Tuning an antibody Fv against the HypC/HupF chaperone

This site on the bacterial hydrogenase assembly chaperone HypC/HupF mixes exposed hydrophobic side chains with charged ones and open backbone groups. A binder has to cover the greasy parts without stripping water from polar groups it cannot pair with. All structures and binding effects here are computed, not measured.

Target sequence: MCLAIPAKLIRVDEQMGTVDVDGIRRDVSLLLLQDAKIGDYLIVHAGFAIHSVDEAEALASLQLLRQMAALPEAQKP

Starting Fv: VH: QVQLVQSGAEVKKPGSSVKVSCKASGYTSTDQVISWVRQAPGQGLEYLGIIAIEYDKTYYNEKFKGRVTITADKSTSTAYMELSSLRSEDTAVYYCAREGPYDLFTLDYMEVWGQGTMVTVSS VL: DVVMTQSPLSLPVTLGQPASISCRSSQSVQNSEGKNYLYWFQQRPGQSPRRLIYEASNRSSGVPDRFSGSGSGTDFTLKISRVEAEDVGVYYCMQDKHLPLTFGQGTKLEIK

Predicted structure:
Amino acid sequence: MCLAIPAKLIRVDEQMGTVDVDGIRRDVSLLLLQDAKIGDYLIVHAGFAIHSVDEAEALASLQLLRQMAALPEAQKP
Amino acid sequence: QVQLVQSGAEVKKPGSSVKVSCKASGYTSTDQVISWVRQAPGQGLEYLGIIAIEYDKTYYNEKFKGRVTITADKSTSTAYMELSSLRSEDTAVYYCAREGPYDLFTLDYMEVWGQGTMVTVSS
Amino acid sequence: DVVMTQSPLSLPVTLGQPASISCRSSQSVQNSEGKNYLYWFQQRPGQSPRRLIYEASNRSSGVPDRFSGSGSGTDFTLKISRVEAEDVGVYYCMQDKHLPLTFGQGTKLEIK
Repeated sequence: MCLAIPAKLIRVDEQMGTVDVDGIRRDVSLLLLQDAKIGDYLIVHAGFAIHSVDEAEALASLQLLRQMAALPEAQKP
Repeated sequence: QVQLVQSGAEVKKPGSSVKVSCKASGYTSTDQVISWVRQAPGQGLEYLGIIAIEYDKTYYNEKFKGRVTITADKSTSTAYMELSSLRSEDTAVYYCAREGPYDLFTLDYMEVWGQGTMVTVSS
Repeated sequence: DVVMTQSPLSLPVTLGQPASISCRSSQSVQNSEGKNYLYWFQQRPGQSPRRLIYEASNRSSGVPDRFSGSGSGTDFTLKISRVEAEDVGVYYCMQDKHLPLTFGQGTKLEIK
């Protein structure tokens, strides 16, 4: 199963935003999710924010992804 | 190994509509973002809009809002662009392009292009 | 809309000589971290456009190293160190900092 990678929106500048995933910051387009607000956890595809997810669910997903990143490379999907 | 294959050329009368398809092949992922661009004969490139296929979410260039509709069929990985109320100025080659590789952290526009679809609007 | 202005619009070049194309944007295309949302495309006669340069200065895969991009903010340059016959075509800059995405009017490169 491929888990969505939630990213926390930390800055908004019109249709562009900055998201944070575990300390890694990336620019995203908010064009497809124009009601996004700072603090939201967003699902991002190809540089576009698509929709928000519940904070508790996002944090759980991030914890699972950290556990998967600790696996040996041969066992990763 | 990504390919975008577009539908064939069309000849249309003013006031009608045209619908161009763009099928993505060679993908192992369903999450594709497809943009649409046109080029009138002897002219530059003009952006029309974009769709995130999996989520059926779109953005349209305001110049074309109300005349352009971009849709998708995620079961076939196909995007569609429909332009209505055609005028002679809409005569152009219409291209689809994929936005970036499958990398959720890269904003990387228009790396893969379809072959283009000539749409001719004549009375 | 952000206006992308290219110069020259027509560029006749002798084979083996350098070529330089300028692109100027009406608004900065640089984000707060210094990334420039500026791209260069090549369209050979009868073909779909091909991306040459992304983020102002990075060559796309398969692009010869005679192509280089530079600049920041509002002023950008594409250089070809030695023009070859296969370089004939139209070159476009594009910005994606501000929506909608906008292209320059194109620079037609010809061998004289």

Numbering runs sequentially along each chain rather than by an antibody scheme. Each design is made from, and compared with, the best so far, called the parent.

The first design combines heavy-chain I50Y and A52R. The isoleucine rests against target L31 and F48, while the alanine only grazes target L32 and I50. The pair is predicted to weaken binding greatly. The complex cannot be modelled reliably, so crowding by the larger side chains is only a guess.

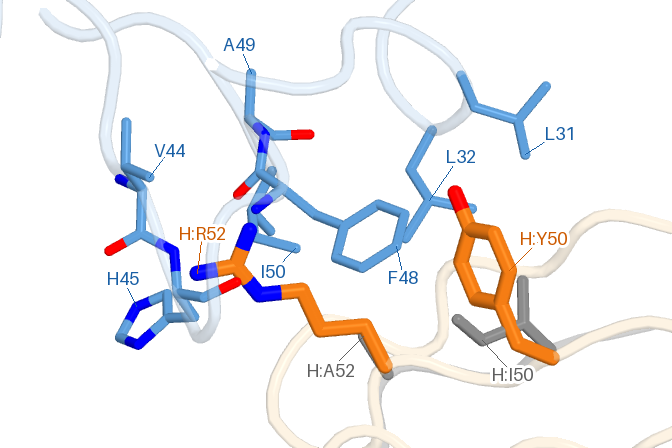
Heavy-chain I50Y and A52R laid onto the parent's pose near target L31, L32 and F48, with old side chains gray, new ones orange and target residues blue. Here and below, any dashes link polar atoms that lie close in one sampled model; the text counts only contacts that most of the models share.

Light-chain N31F replaces an asparagine in marginal contact with target D27. The predicted effect is positive, and this becomes the parent. The phenylalanine lies across target R11, D13, M16, G17 and D27, probably burying the methionine and the carbon stretches of the charged side chains.

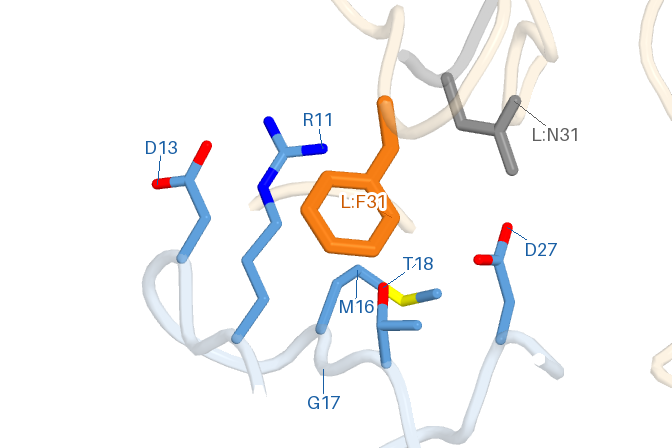
Light-chain N31F with target R11, D13, M16 and D27.

Next come heavy-chain K57D and L104Y. The lysine leans on target L32 and I50, and the leucine shares a backbone hydrogen bond with target G47. Together they are predicted to diminish binding. The tyrosine reaches target V44 and bonds to the target I5 backbone, but the aspartate keeps only target L32. Putting a short, charged side chain beside hydrophobic residues may outweigh the tyrosine's gains.

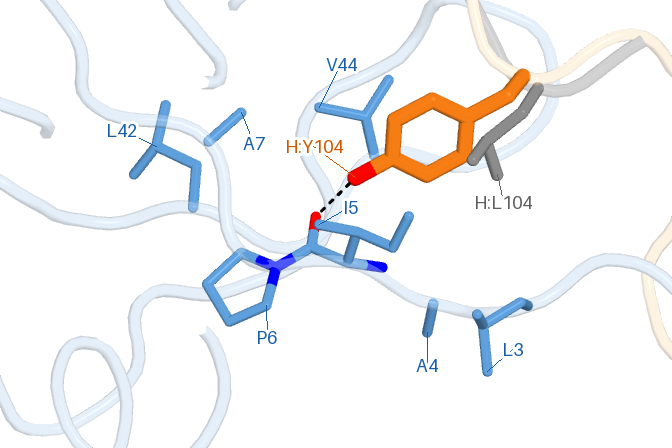
Heavy-chain L104Y with target I5 and V44.

Heavy-chain I50M is paired with light-chain Y37A. The isoleucine contacts target L31 and F48; the tyrosine covers target M16 and hydrogen-bonds to target D27. Binding is predicted to weaken. Methionine adds target L32, but alanine has no lasting contact. The missing tyrosine is the likelier cause, even though light-chain K35 gains a salt bridge to target D27.

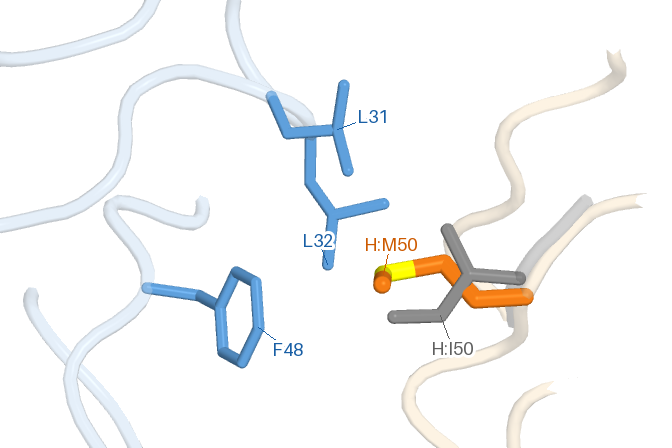
Heavy-chain I50M with target L31, L32 and F48.

Another design joins heavy-chain Y109F with light-chain K97L. The tyrosine has no consistent partner, whereas the lysine forms a salt bridge with target D13, touches target M16 and bonds through its backbone to target Q15. Here the predicted effect is negative. Phenylalanine meets target F48, but leucine retains only target M16, suggesting that added packing cannot replace the polar links.

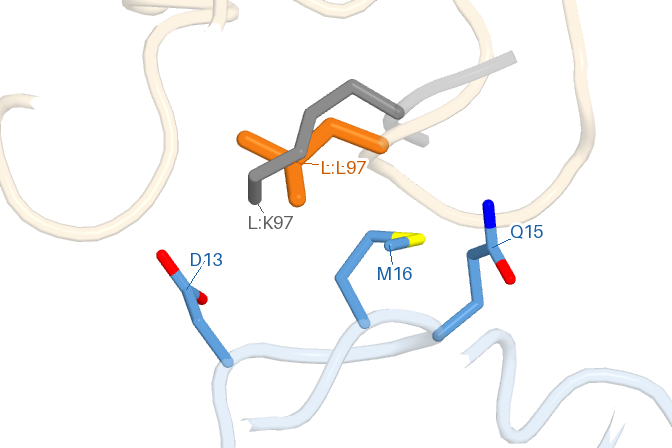
Light-chain K97L with target D13, Q15 and M16.

Heavy-chain Y59I and L107V change a tyrosine lying against target L31 and a leucine touching target V28 and G47. They are predicted to diminish binding sharply. No dependable model of the complex emerges. Both replacements are shorter and beta-branched and may fail to reach their partners, but neither can be singled out.

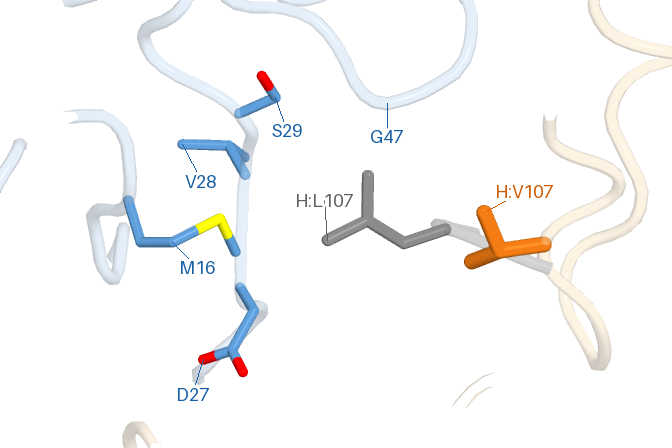
Heavy-chain L107V with target V28 and G47.

Light-chain D96A and L99S alter the same loop. The aspartate's backbone bonds to target Q15; the leucine's backbone bonds to target E14, and it also contacts target Q15 and L31. The pair is predicted to strengthen binding, and both mutations are carried forward. Alanine keeps the backbone bond, serine makes only faint contact, and heavy-chain L107 gains target F48. Removing a negative charge near acidic target residues may help, though the contacts give no clear explanation.

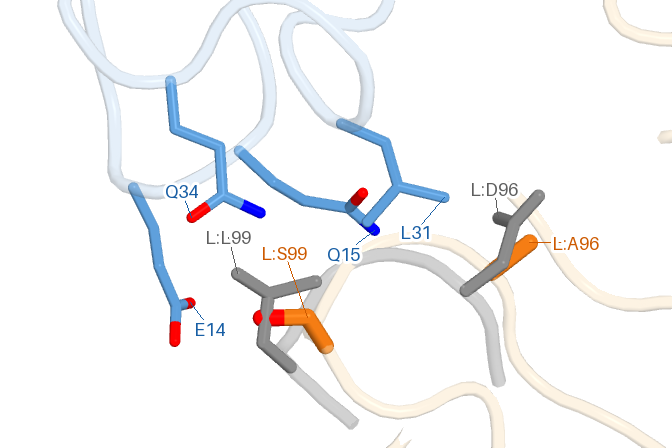
Light-chain L99S and D96A with target E14, Q15 and L31.

Heavy-chain F105Y adds a hydroxyl to a ring nestled among target V21, R26 and V44. Predicted binding is essentially unchanged, so the parent stays. Tyrosine trades target V21 for V28, apparently an even exchange.

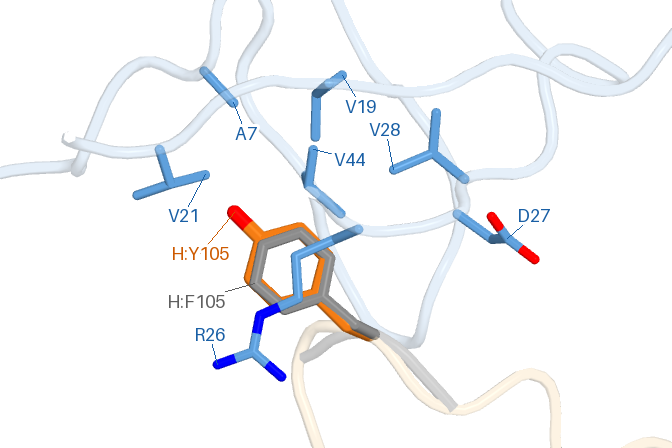
Heavy-chain F105Y with target V21, R26, V28 and V44.

Heavy-chain I50V shortens a side chain touching target F48, while light-chain S99N replaces the serine skimming target E14, Q15 and L31. The predicted effect is neutral. Valine loses target F48, and asparagine settles against target Q15 and L31. The changes may cancel, or both may matter little.

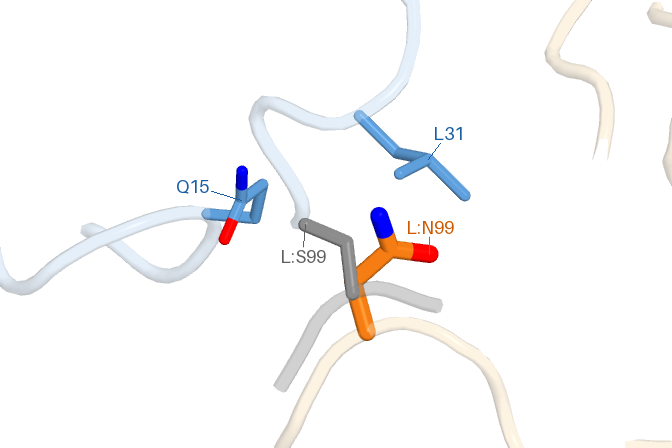
Light-chain S99N with target Q15 and L31.

Light-chain L101H changes a leucine at the fringe of target Q15 and L31. It is predicted to leave binding about the same. Histidine stays equally peripheral, which probably explains the tolerance.

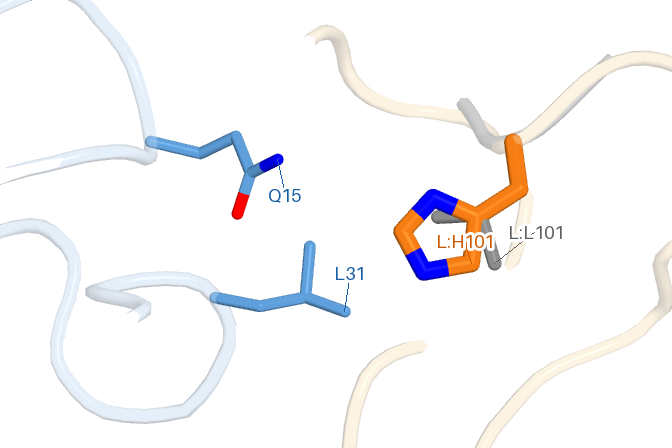
Light-chain L101H with target Q15 and L31.

Heavy-chain L104H comes with light-chain H98L. The old leucine pairs backbone to backbone with target G47, and the old histidine hydrogen-bonds to target E14. Predicted binding holds steady. The new histidine bonds through its backbone to target A46 and G47, and the new leucine rests on target E14. Backbone bonds need no particular side chain, which may make heavy-chain 104 accommodating.

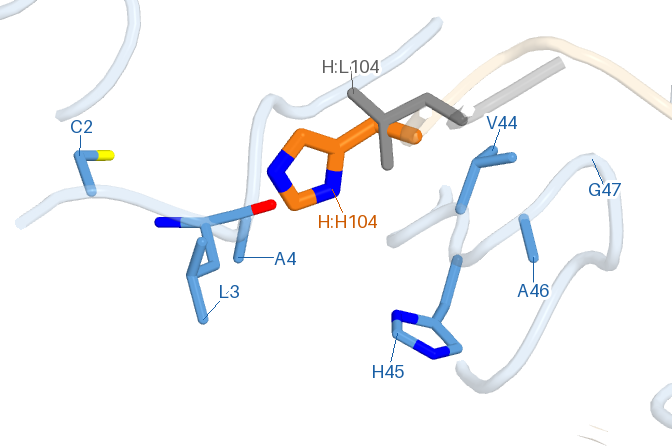
Heavy-chain L104H with target H45, A46 and G47.

Heavy-chain D103T removes a charge that scarcely reaches target A46 and G47. No real change in binding is predicted. Threonine is just as distant, so neither side chain seems to contribute much.

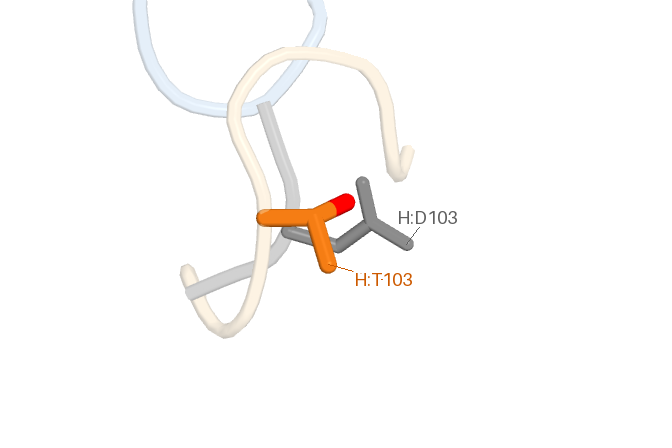
Heavy-chain D103T, with no target residue near enough to draw.

Heavy-chain F105Q and light-chain F31H make both positions more polar. The heavy-chain ring contacts target V21, R26 and V44, and the light-chain ring spans target R11, D13, M16, G17 and D27. This design is predicted to weaken binding. Glutamine keeps only target R26. Histidine hydrogen-bonds to target T18 and the G17 backbone but loses target R11 and D13. The new bonds probably do not repay the lost nonpolar burial.

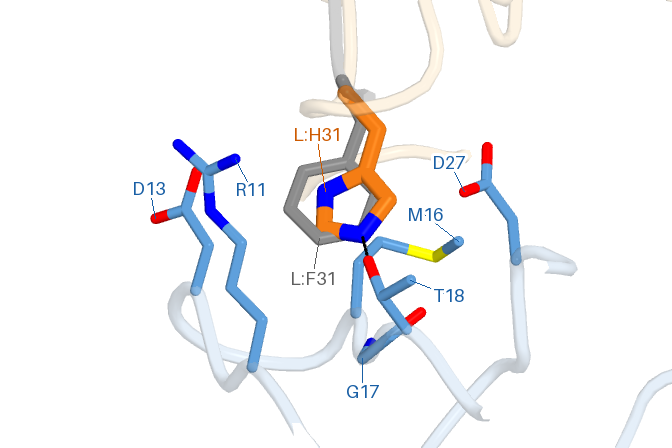
Light-chain F31H with target M16, G17, T18 and D27.

Heavy-chain Y55I and L107H replace a tyrosine against target H45, I50 and H51 and a leucine among target M16, S29, G47 and F48. The predicted effect is strongly negative. Isoleucine holds only target I50, histidine touches target D27 and G47, and heavy-chain K57 loses its packing. Hydrophobic contact seems to unravel in both loops.

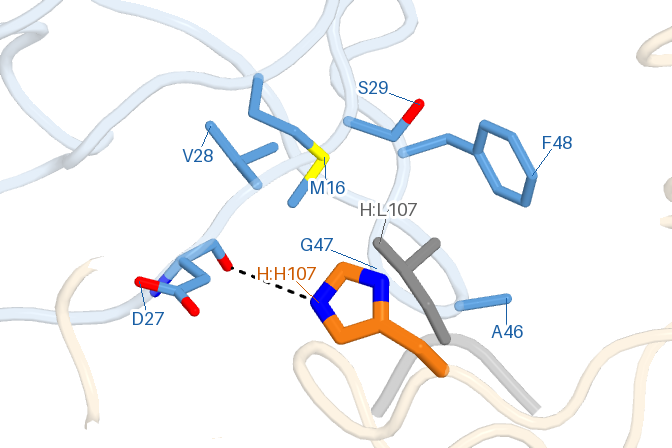
Heavy-chain L107H with target M16, D27, G47 and F48.

Heavy-chain P101G and F105M change a proline with no persistent target contact and the ring beside target V21, R26 and V44. The combination is predicted to boost binding and becomes the parent. Glycine just brushes target A46, and methionine keeps target R26 and V44. Heavy-chain K57 and L104 gain hydrogen bonds to the target backbone at I50 and A46, respectively, and heavy-chain L107 picks up target V28. A more pliable loop may seat better, but neither mutation is tested alone.

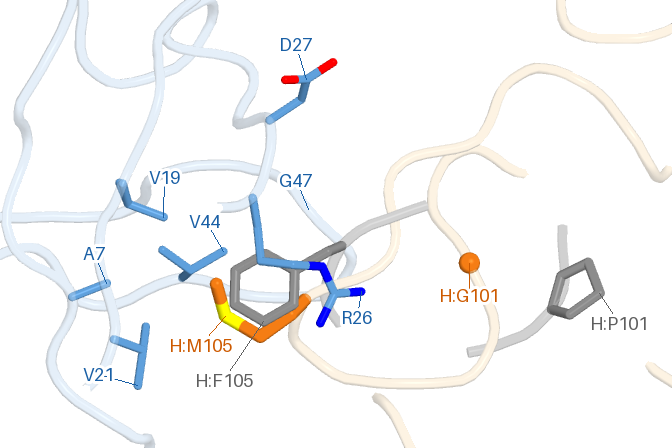
Heavy-chain F105M and P101G with target V21, R26 and V44.

Heavy-chain L104M is combined with light-chain S32M. The leucine touches target H45 and makes backbone bonds to target A46 and G47; the serine hydrogen-bonds to target D27. Binding is predicted to stay level. The backbone bonds survive and light-chain M32 meets target R11, perhaps offsetting the loss of the serine's bond and of the light-chain K35 salt bridge to target D27.

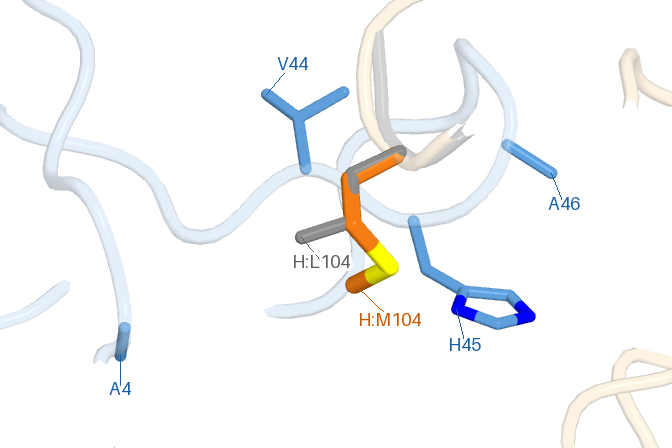
Heavy-chain L104M with target V44, H45 and A46.

Heavy-chain T30H swaps a threonine in glancing contact with target H45. Its predicted effect is negligible. Histidine finds no stable partner, consistent with a position on the rim.

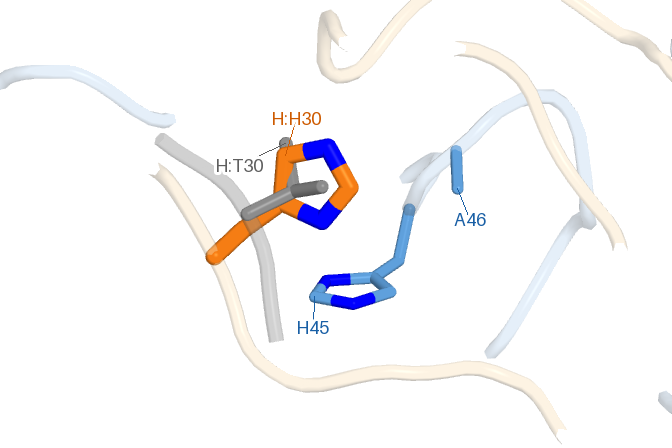
Heavy-chain T30H with target H45 and A46.

The best design carries light-chain N31F, D96A and L99S with heavy-chain P101G and F105M. It is predicted to bind far more strongly than the start, and its interface is modelled with confidence.

Final Fv: VH: QVQLVQSGAEVKKPGSSVKVSCKASGYTSTDQVISWVRQAPGQGLEYLGIIAIEYDKTYYNEKFKGRVTITADKSTSTAYMELSSLRSEDTAVYYCAREGGYDLMTLDYMEVWGQGTMVTVSS VL: DVVMTQSPLSLPVTLGQPASISCRSSQSVQFSEGKNYLYWFQQRPGQSPRRLIYEASNRSSGVPDRFSGSGSGTDFTLKISRVEAEDVGVYYCMQAKHSPLTFGQGTKLEIK

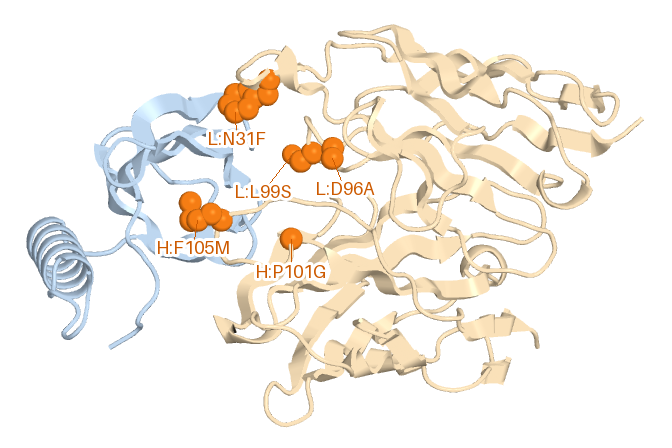
The whole final complex, with the target pale blue, the binder pale orange and side chains that differ from the start as orange spheres.

The predictions favor broad nonpolar coverage backed by polar anchors. In the light chain, that means phenylalanine at 31 over the patch around target M16, the only gain traced to a single mutation. It also means Y37 bonding to target D27, K97 pairing with target D13, and small, uncharged residues at 96 and 99.

In the heavy chain, they favor tyrosines at 55 and 59 against target H45, I50 and L31, a long lysine at 57, and leucine at 107 against target V28 and F48. Position 104 seems to work mainly through backbone bonds to target A46 and G47. Position 105 suits a sizable, mostly nonpolar side chain, with methionine alongside glycine at 101 faring best.

Heavy-chain 30 and 103 and light-chain 101 appear indifferent to the mutations tried. The predictions argue against adding bulk at heavy-chain 50 and 52 together, shortening the contacting tyrosines, replacing heavy-chain K57 or light-chain K97, and making the hydrophobic contacts polar. These warnings come from paired mutations, so the blame at any one position remains an inference.